The target is a PTS EIIA type-1 domain-containing protein from Bacillota.

Target sequence: MKLMSVVDGKKKYLEEVNDEAFSQKMMGDGIAVVPSVGKVYAPASGRVSMLFPTYHAIGLILTDGVEVLIHIGIDTVEMDGEGFKSYVHVGDVVEEGTLLIEFDVEKIKNAGYETDVMVIITQLSQYSLIHKTEADELTIQDVILDIQ

Starting minibinder: GRVSKSSMNILLALFVRITENGDEEAVEITDNVVEMVKKVSTENKDDVAEFERKYEELKAEYLKSLQ

A model of the two together, with the target as the first chain:
Amino acid sequence: MKLMSVVDGKKKYLEEVNDEAFSQKMMGDGIAVVPSVGKVYAPASGRVSMLFPTYHAIGLILTDGVEVLIHIGIDTVEMDGEGFKSYVHVGDVVEEGTLLIEFDVEKIKNAGYETDVMVIITQLSQYSLIHKTEADELTIQDVILDIQ
Amino acid sequence: GRVSKSSMNILLALFVRITENGDEEAVEITDNVVEMVKKVSTENKDDVAEFERKYEELKAEYLKSLQ
């Protein structure tokens, strides 16, 4: 299954993220994107499985059963939802490219948080191989992960 | 190193999702992750202690539900 980028921006290796739960893959494997635009889109068709009330993290179960966690920023739960807006609810069916969450990149930076958007295939997912994009500049039209 | 409070909350949410799927390995998987957090997250021990307390409460509720 191919996953599109969830946000426009620059690729960042998960190992470089400044939170060891991500960088040591405690939640699963994936990549990060440093966003240029504060709009998060569904990387593939699926259903919303989890949505934090602060909207900084959302989980999707994709149509093949792969579970993806999308986490916006580092420590951004502390903003109590300020600068975040959800367009979806738990249980909603989404298609690839559906707008999920809008966030205010400058508000996050001004509050002193990093804006890295993590895209994680969770530990619940069964796969034999994850191929990660080698591209440095990403748009939501680019494949970032290919899961086999 | 440091595991953020946000990440700790997500790890708890993932445990709940694993138990909801009926996965018998939920406790083993999450026990291992909690031990990793304790080993790695040396800069915020109070947050780690609260995280572990919340996990033990969730684990106890889950195990009781299996009876």
């Amino acid at each position: 299954m191919k996953l599109m980028s969830v946000v426009d921006g620059k690729k960042k290796y998960l190992e470089e993220v400044n939170d060891e739960a991500f960088s040591q893959k405690m939640m699963g494997d994936g990549i990060a994107v440093v966003p240029s635009v504060g709009k998060v889109y569904a990387p593939a068709s699926g259903r919303v499985s989890m949505l934090f009330p602060t909207y900084h993290a959302i989980g999707l179960i994709l149509t093949d059963g792969v579970e993806v966690l999308i986490h916006i920023g580092i420590d951004t739960v502390e903003m109590d939802g300020e600068g975040f807006k959800s367009y979806v609810h738990v249980g909603d069916v989404v298609e690839e490219g559906t707008l999920l969450i809008e966030f205010d990149v400058e508000k996050i930076k001004n509050a002193g948080y990093e804006t890295d958007v993590m895209v994680i295939i969770t530990q619940l997912s069964q796969y034999s191989l994850i191929h990660k994009t080698e591209a440095d500049e990403l748009t939501i039209q680019d494949v970032i992960l290919d899961i086999q | 190193g440091r595991v953020s409070k946000s990440s700790m909350n997500i790890l708890l949410a993932l445990f709940v999702r694993i138990t909801e799927n009926g996965d018998e390995e939920a406790v083993e998987i999450t026990d291992n992750v909690v031990e990793m957090v304790k080993k790695v997250s040396t800069e915020n021990k109070d947050d780690v202690a609260e995280f572990e307390r919340k996990y033990e409460e969730l684990k106890a509720e889950y195990l009781k539900s299996l009876q």

Every structure and binding effect here is a computed prediction, and none was measured.

## Variant 1: Ile10→Tyr

The Ile10→Tyr variant showed reduced predicted binding. Ile10, in the binder's first helix, lay against the target's Met27, Phe52, Leu69 and His71. Tyrosine traded target His71 for Met50, and binder Leu14 lost target Met27. The ring was probably too bulky here, and the start remained the running best.

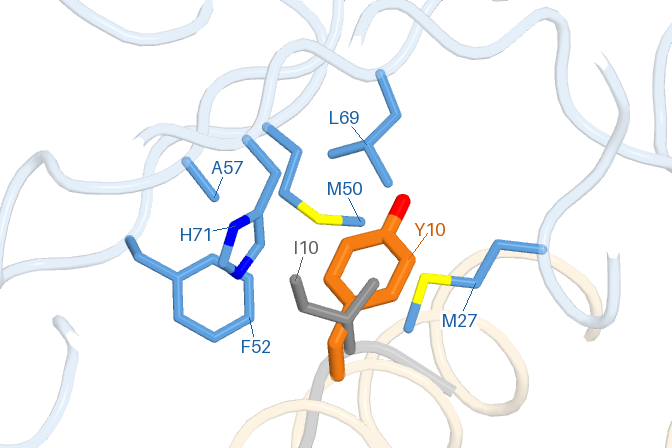
Ile10→Tyr, with the old side chain gray, the new one orange, and target residues including Met27, Met50, Phe52 and His71 blue. Each close-up shows one of several predicted models, with close polar atoms joined by dashes; the text goes by what most predictions agree on, which may be fewer bonds.

## Variant 2: Ile18→Met

Upon Ile18→Met, the complex was predicted to form more readily. Both side chains reached from the first helix to target Leu124, while binder Val3 lost target Ala21. Flexible methionine may have settled more comfortably than branched isoleucine, but the contacts gave no clear explanation. The swap was kept.

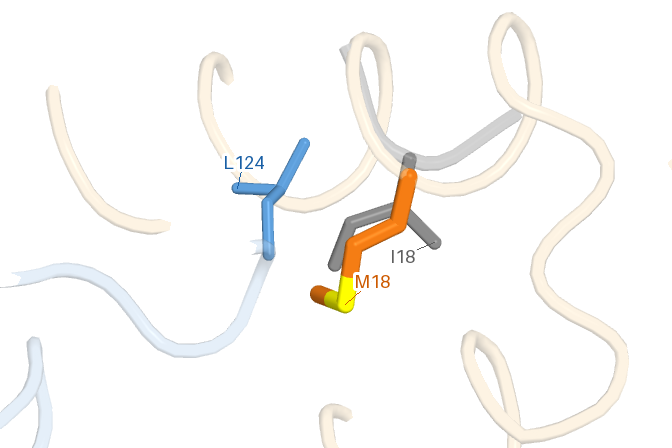
Ile18→Met beside target Leu124.

## Variant 3: Lys5→Arg

For Lys5→Arg, the computed binding result was parity with the running best. Lysine, early in the first helix, only grazed target Glu78, and arginine grazed both that residue and target Asp75. Neither positive charge engaged these acids closely, and lysine stayed.

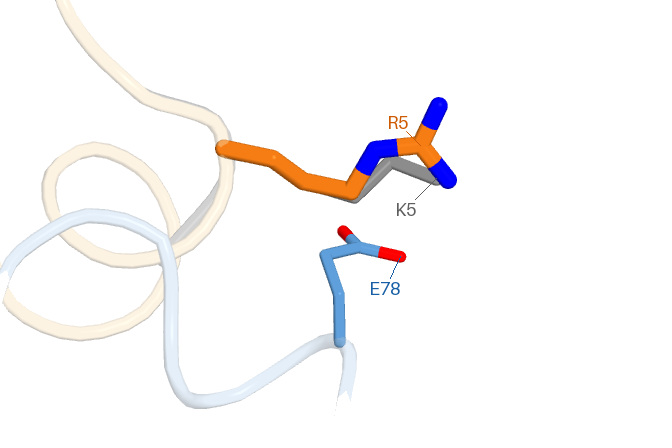
Lys5→Arg near target Glu78.

## Variant 4: Ile10→Ala

With Ile10→Ala, the binder was predicted to hold the target more tightly. Alanine kept target Met27 but gave up Phe52, Leu69 and His71. Meanwhile, binder Ser6 gained target Asp75 and binder Ser7 gained target Phe22, though binder Val3 lost target Glu20.

Taken with the tyrosine result, this suggested that a small side chain let the helix seat better, even at the cost of its own hydrophobic contacts. Ala10 was carried forward.

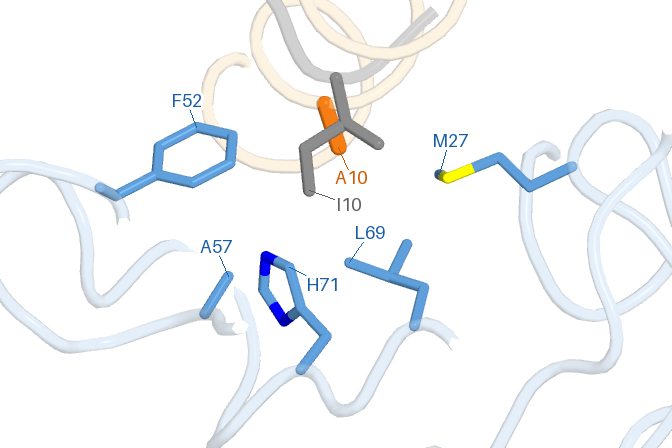
Ile10→Ala among target Met27, Phe52, Leu69 and His71.

## Variant 5: Lys5→Arg

When Lys5→Arg went into the Ala10 binder, predicted affinity held. Lysine now formed a salt bridge with target Glu78 and rested against it. Arginine reproduced both interactions, and the running best was unchanged.

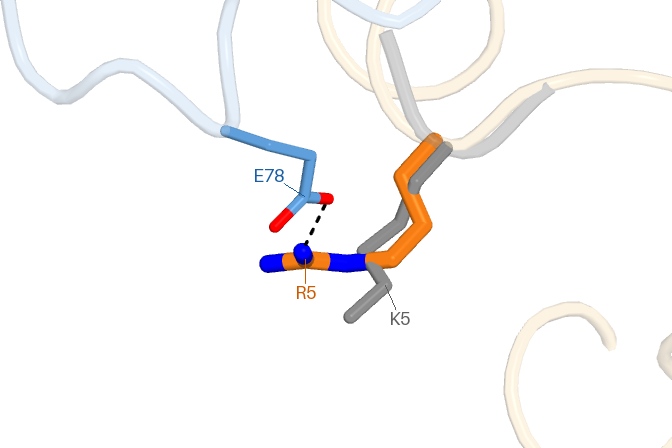
Lys5→Arg alongside target Glu78.

## Variant 6: Arg17→Ala

The Arg17→Ala variant showed weaker modelled binding. From the first helix, arginine had paired with target Glu67 and leaned on target Leu124. Alanine lost the salt bridge and scarcely reached the leucine, so both charge and length likely mattered. Arg17 stayed.

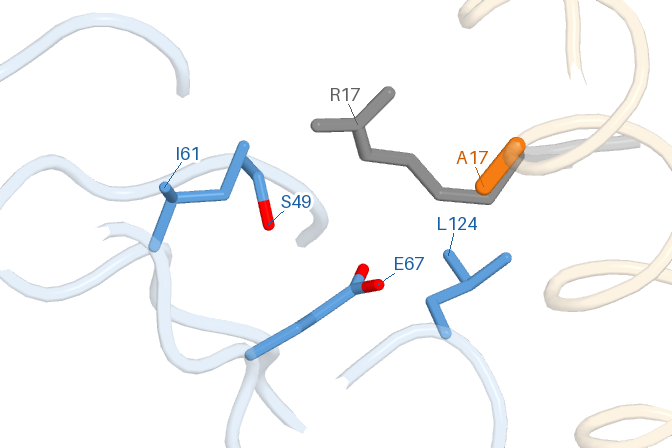
Arg17→Ala with target Ser49, Ile61, Glu67 and Leu124.

## Variant 7: Asn9→Leu

After Asn9→Leu, the complex was expected to form more readily. This first-helix asparagine had only brushed target Phe52 and Val77, whereas leucine made proper contact with the valine. A hydrophobic side chain plausibly suited those nonpolar neighbours better than an amide did. Leu9 joined the running best.

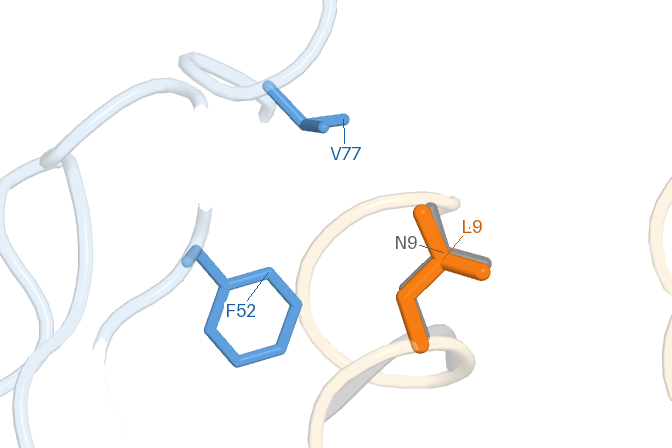
Asn9→Leu next to target Phe52 and Val77.

## Variant 8: Ser6→Thr

For Ser6→Thr, the result was a loss in predicted binding. Serine, near the start of the first helix, sat against target Asp75 and Val77. Threonine added contact with target His56 and His71 and a hydrogen bond to the Val77 backbone, while binder Val3 gained target Glu20 and Ala21.

These gains did not explain the loss. Threonine's beta branch may have fitted the helix or the site less well. Serine was retained.

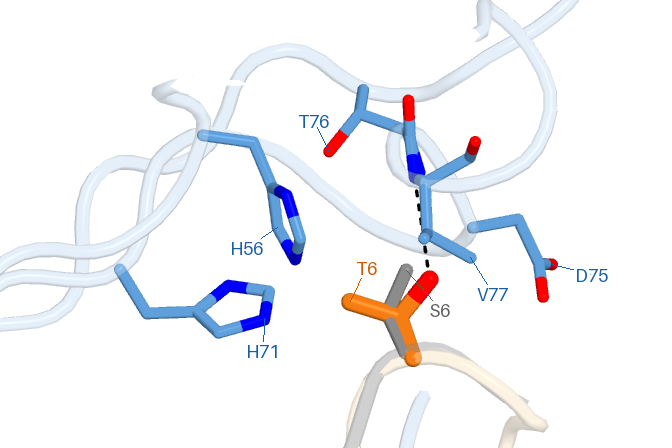
Ser6→Thr among target His56, His71, Asp75 and Val77.

## Variant 9: Val3→Tyr

With Val3→Tyr, the binder was predicted to bind far more loosely. Valine, in the N-terminal loop, had only skimmed target Asp19, Glu20 and Ala21. Tyrosine pressed against target Glu20, Ala21 and Met26, and binder Lys5 gained target Asp75 and Val77.

However, binder Met18 lost target Leu124, and binder Val40 lost target Glu20. Making room for the ring may have shifted the whole binder. The swap was dropped.

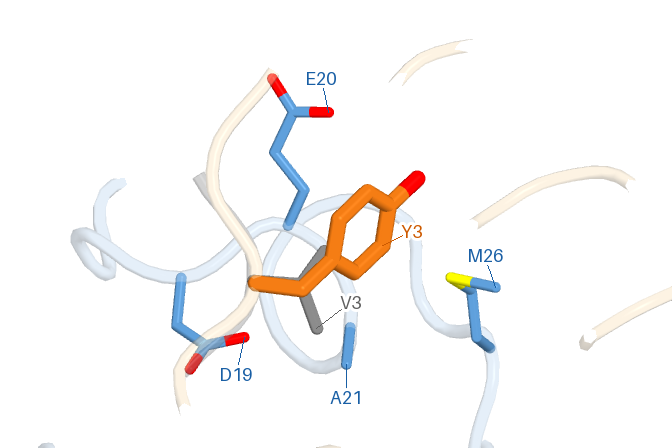
Val3→Tyr beside target Asp19, Glu20, Ala21 and Met26.

## Variant 10: Asn21→Met

When Asn21→Met was introduced, computed affinity stayed about level. This first-helix position was marginal either way: asparagine lightly touched target Glu67 and Leu124, and methionine target Ile61 and Glu67. Binder Val3 gained target Glu20 and Ala21 without evident benefit. Asn21 stayed.

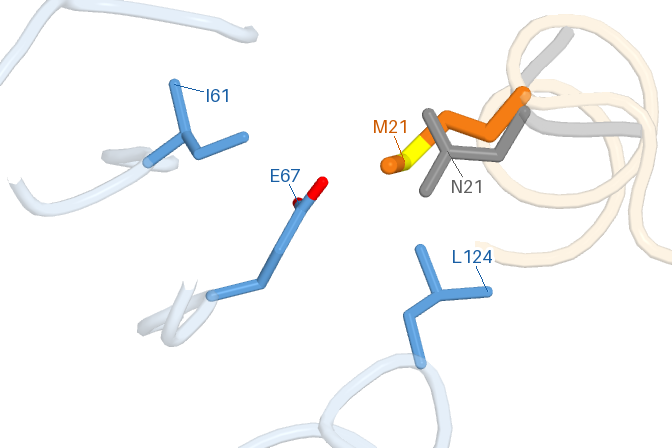
Asn21→Met near target Ile61, Glu67 and Leu124.

## Variant 11: Arg2→Leu

The Arg2→Leu variant showed greatly reduced predicted binding. This loop position kept its backbone hydrogen bond with target Glu20, but leucine could not replace the salt bridge to target Asp75. Binder Met18 also lost target Leu124. New hydrogen bonds from binder Lys5 and Ser6 to target Asp75 apparently could not make up for the missing charge pair, and Arg2 remained.

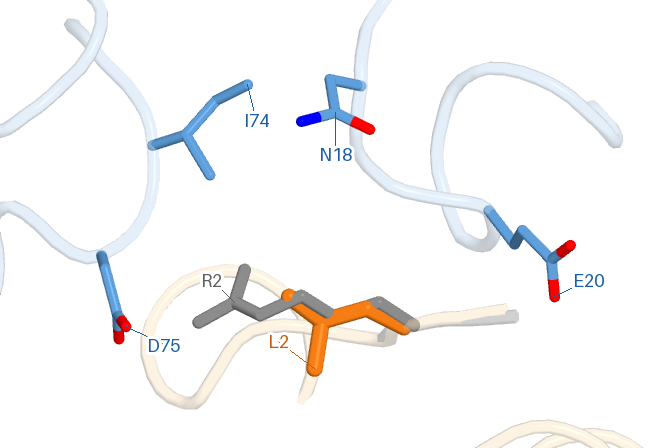
Arg2→Leu with target Asn18, Glu20, Ile74 and Asp75.

## Variant 12: Lys5→Arg

Upon Lys5→Arg in the binder now carrying Leu9, the modelled complex formed more readily, and the swap was kept. Either side chain made a salt bridge to target Glu78. Binder Val3 gained target Glu20 and Ala21, but it had also done so in variants 8 and 10 without improvement, so the contacts left the gain unexplained. Having twice been neutral, this swap seemed to depend on the surrounding sequence.

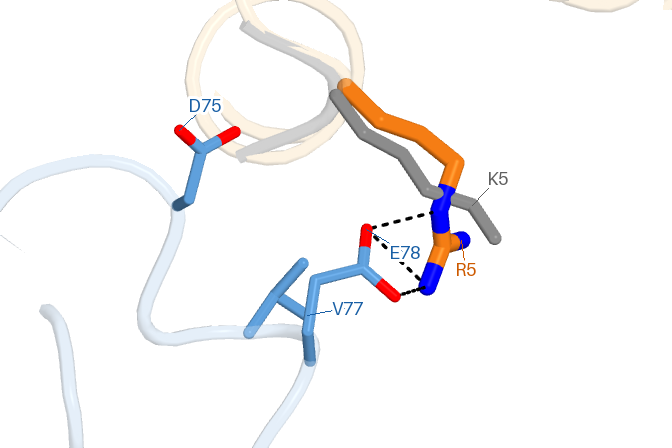
Lys5→Arg near target Asp75, Val77 and Glu78.

## Variant 13: Ser7→Glu

For Ser7→Glu, the predicted result was a large loss of binding. This first-helix serine had hydrogen-bonded to target Asp19. The glutamate variant could not be placed reliably on the target, so its contacts were unknown. Crowding and repulsion from the aspartate were plausible causes. Ser7 stayed.

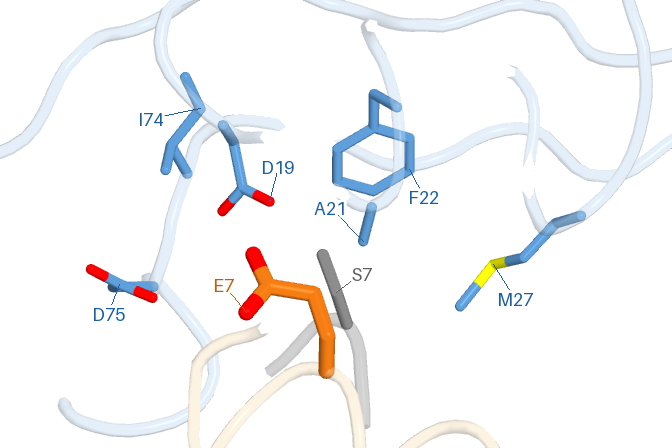
Ser7→Glu with target residues including Asp19, Phe22 and Asp75.

## Variant 14: Met36→Ile

With Met36→Ile, the binder was expected to bind much like the running best. Both side chains reached target Met26 from the second helix, suggesting that either hydrophobic shape would serve. Met36 was left in place.

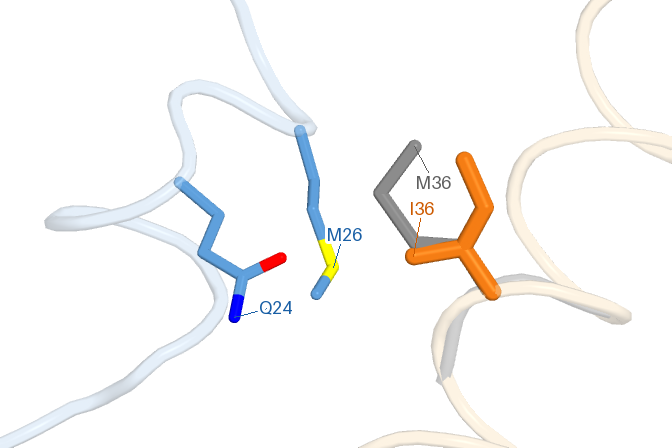
Met36→Ile beside target Gln24 and Met26.

## Variant 15: Ser6→Tyr

When Ser6→Tyr went in, predicted affinity fell sharply. In the running best, serine hydrogen-bonded to target His56 and His71 and touched Asp75 and Val77. Tyrosine lost those bonds and lay against target Val77 and Glu78.

Binder Leu9 also lost target Phe52 and Val77, while binder Arg17 and Val37 gained target Leu124 and Met26, respectively. The ring probably could not fit serine's niche and displaced the helix. It was not kept.

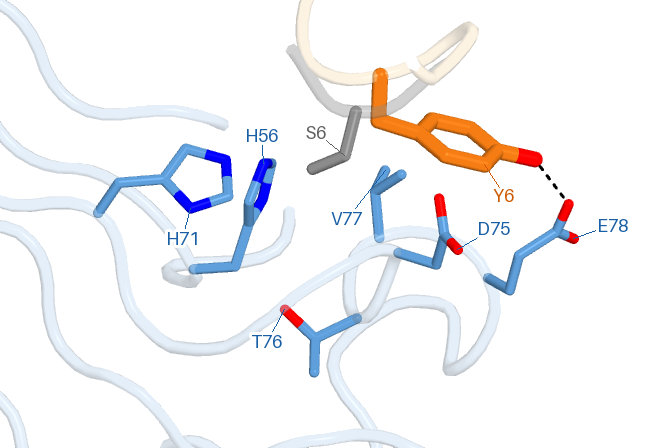
Ser6→Tyr among target His56, His71, Val77 and Glu78.

## Variant 16: Ser6→Asp

The Ser6→Asp variant showed essentially unchanged predicted binding. Aspartate gave up the hydrogen bonds to the target histidines but touched target His71, Asp75 and Val77, and bonded to the backbone of target Asp75 and Thr76. Those new bonds may have offset both the lost ones and the nearby negative charge of Asp75. Ser6 stayed.

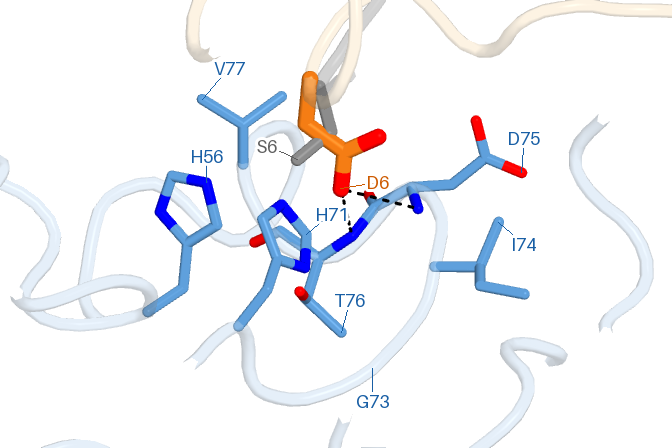
Ser6→Asp among target His56, His71, Asp75 and Thr76.

## The overall best

Variant 12 was the best design, combining Lys5→Arg, Asn9→Leu, Ile10→Ala and Ile18→Met. It was predicted to bind far better than the start, with a confidently modelled interface.

Final sequence: GRVSRSSMLALLALFVRMTENGDEEAVEITDNVVEMVKKVSTENKDDVAEFERKYEELKAEYLKSLQ

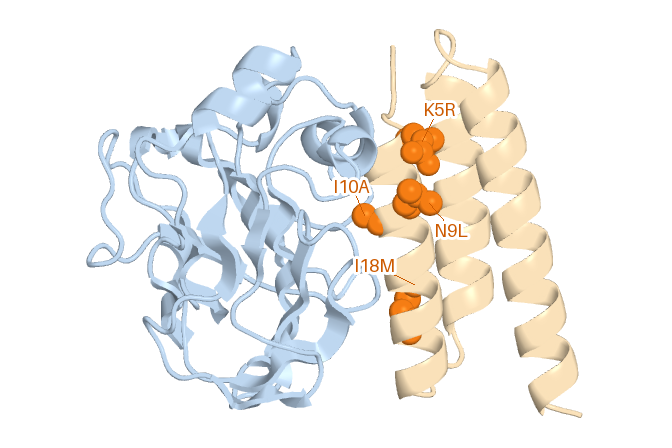
The final complex, with the target pale blue, the binder pale orange and the side chains that differ from the start as orange spheres.

The predictions favored positive binder residues facing the target's acids: Arg2 with Asp75, Arg17 with Glu67 and Arg5 with Glu78. They also favored small polar residues early in the chain, with binder Ser4 and Ser7 bonding to target Asp19, and binder Ser6 to target His56 and His71. Aspartate was tolerated at position 6.

On the nonpolar face, they preferred a small binder Ala10 against target Met27 and a hydrophobic binder Leu9 against target Phe52 and Val77. Binder Val3, Leu11, Met36 and Val40 covered target Met26. Methionine was preferred at binder position 18, although it made no clear contact in the final model.

The swaps to avoid, by these predictions, were tyrosine at binder positions 3, 6 or 10, threonine at 6, glutamate at 7, and nonpolar replacements for Arg2 or Arg17.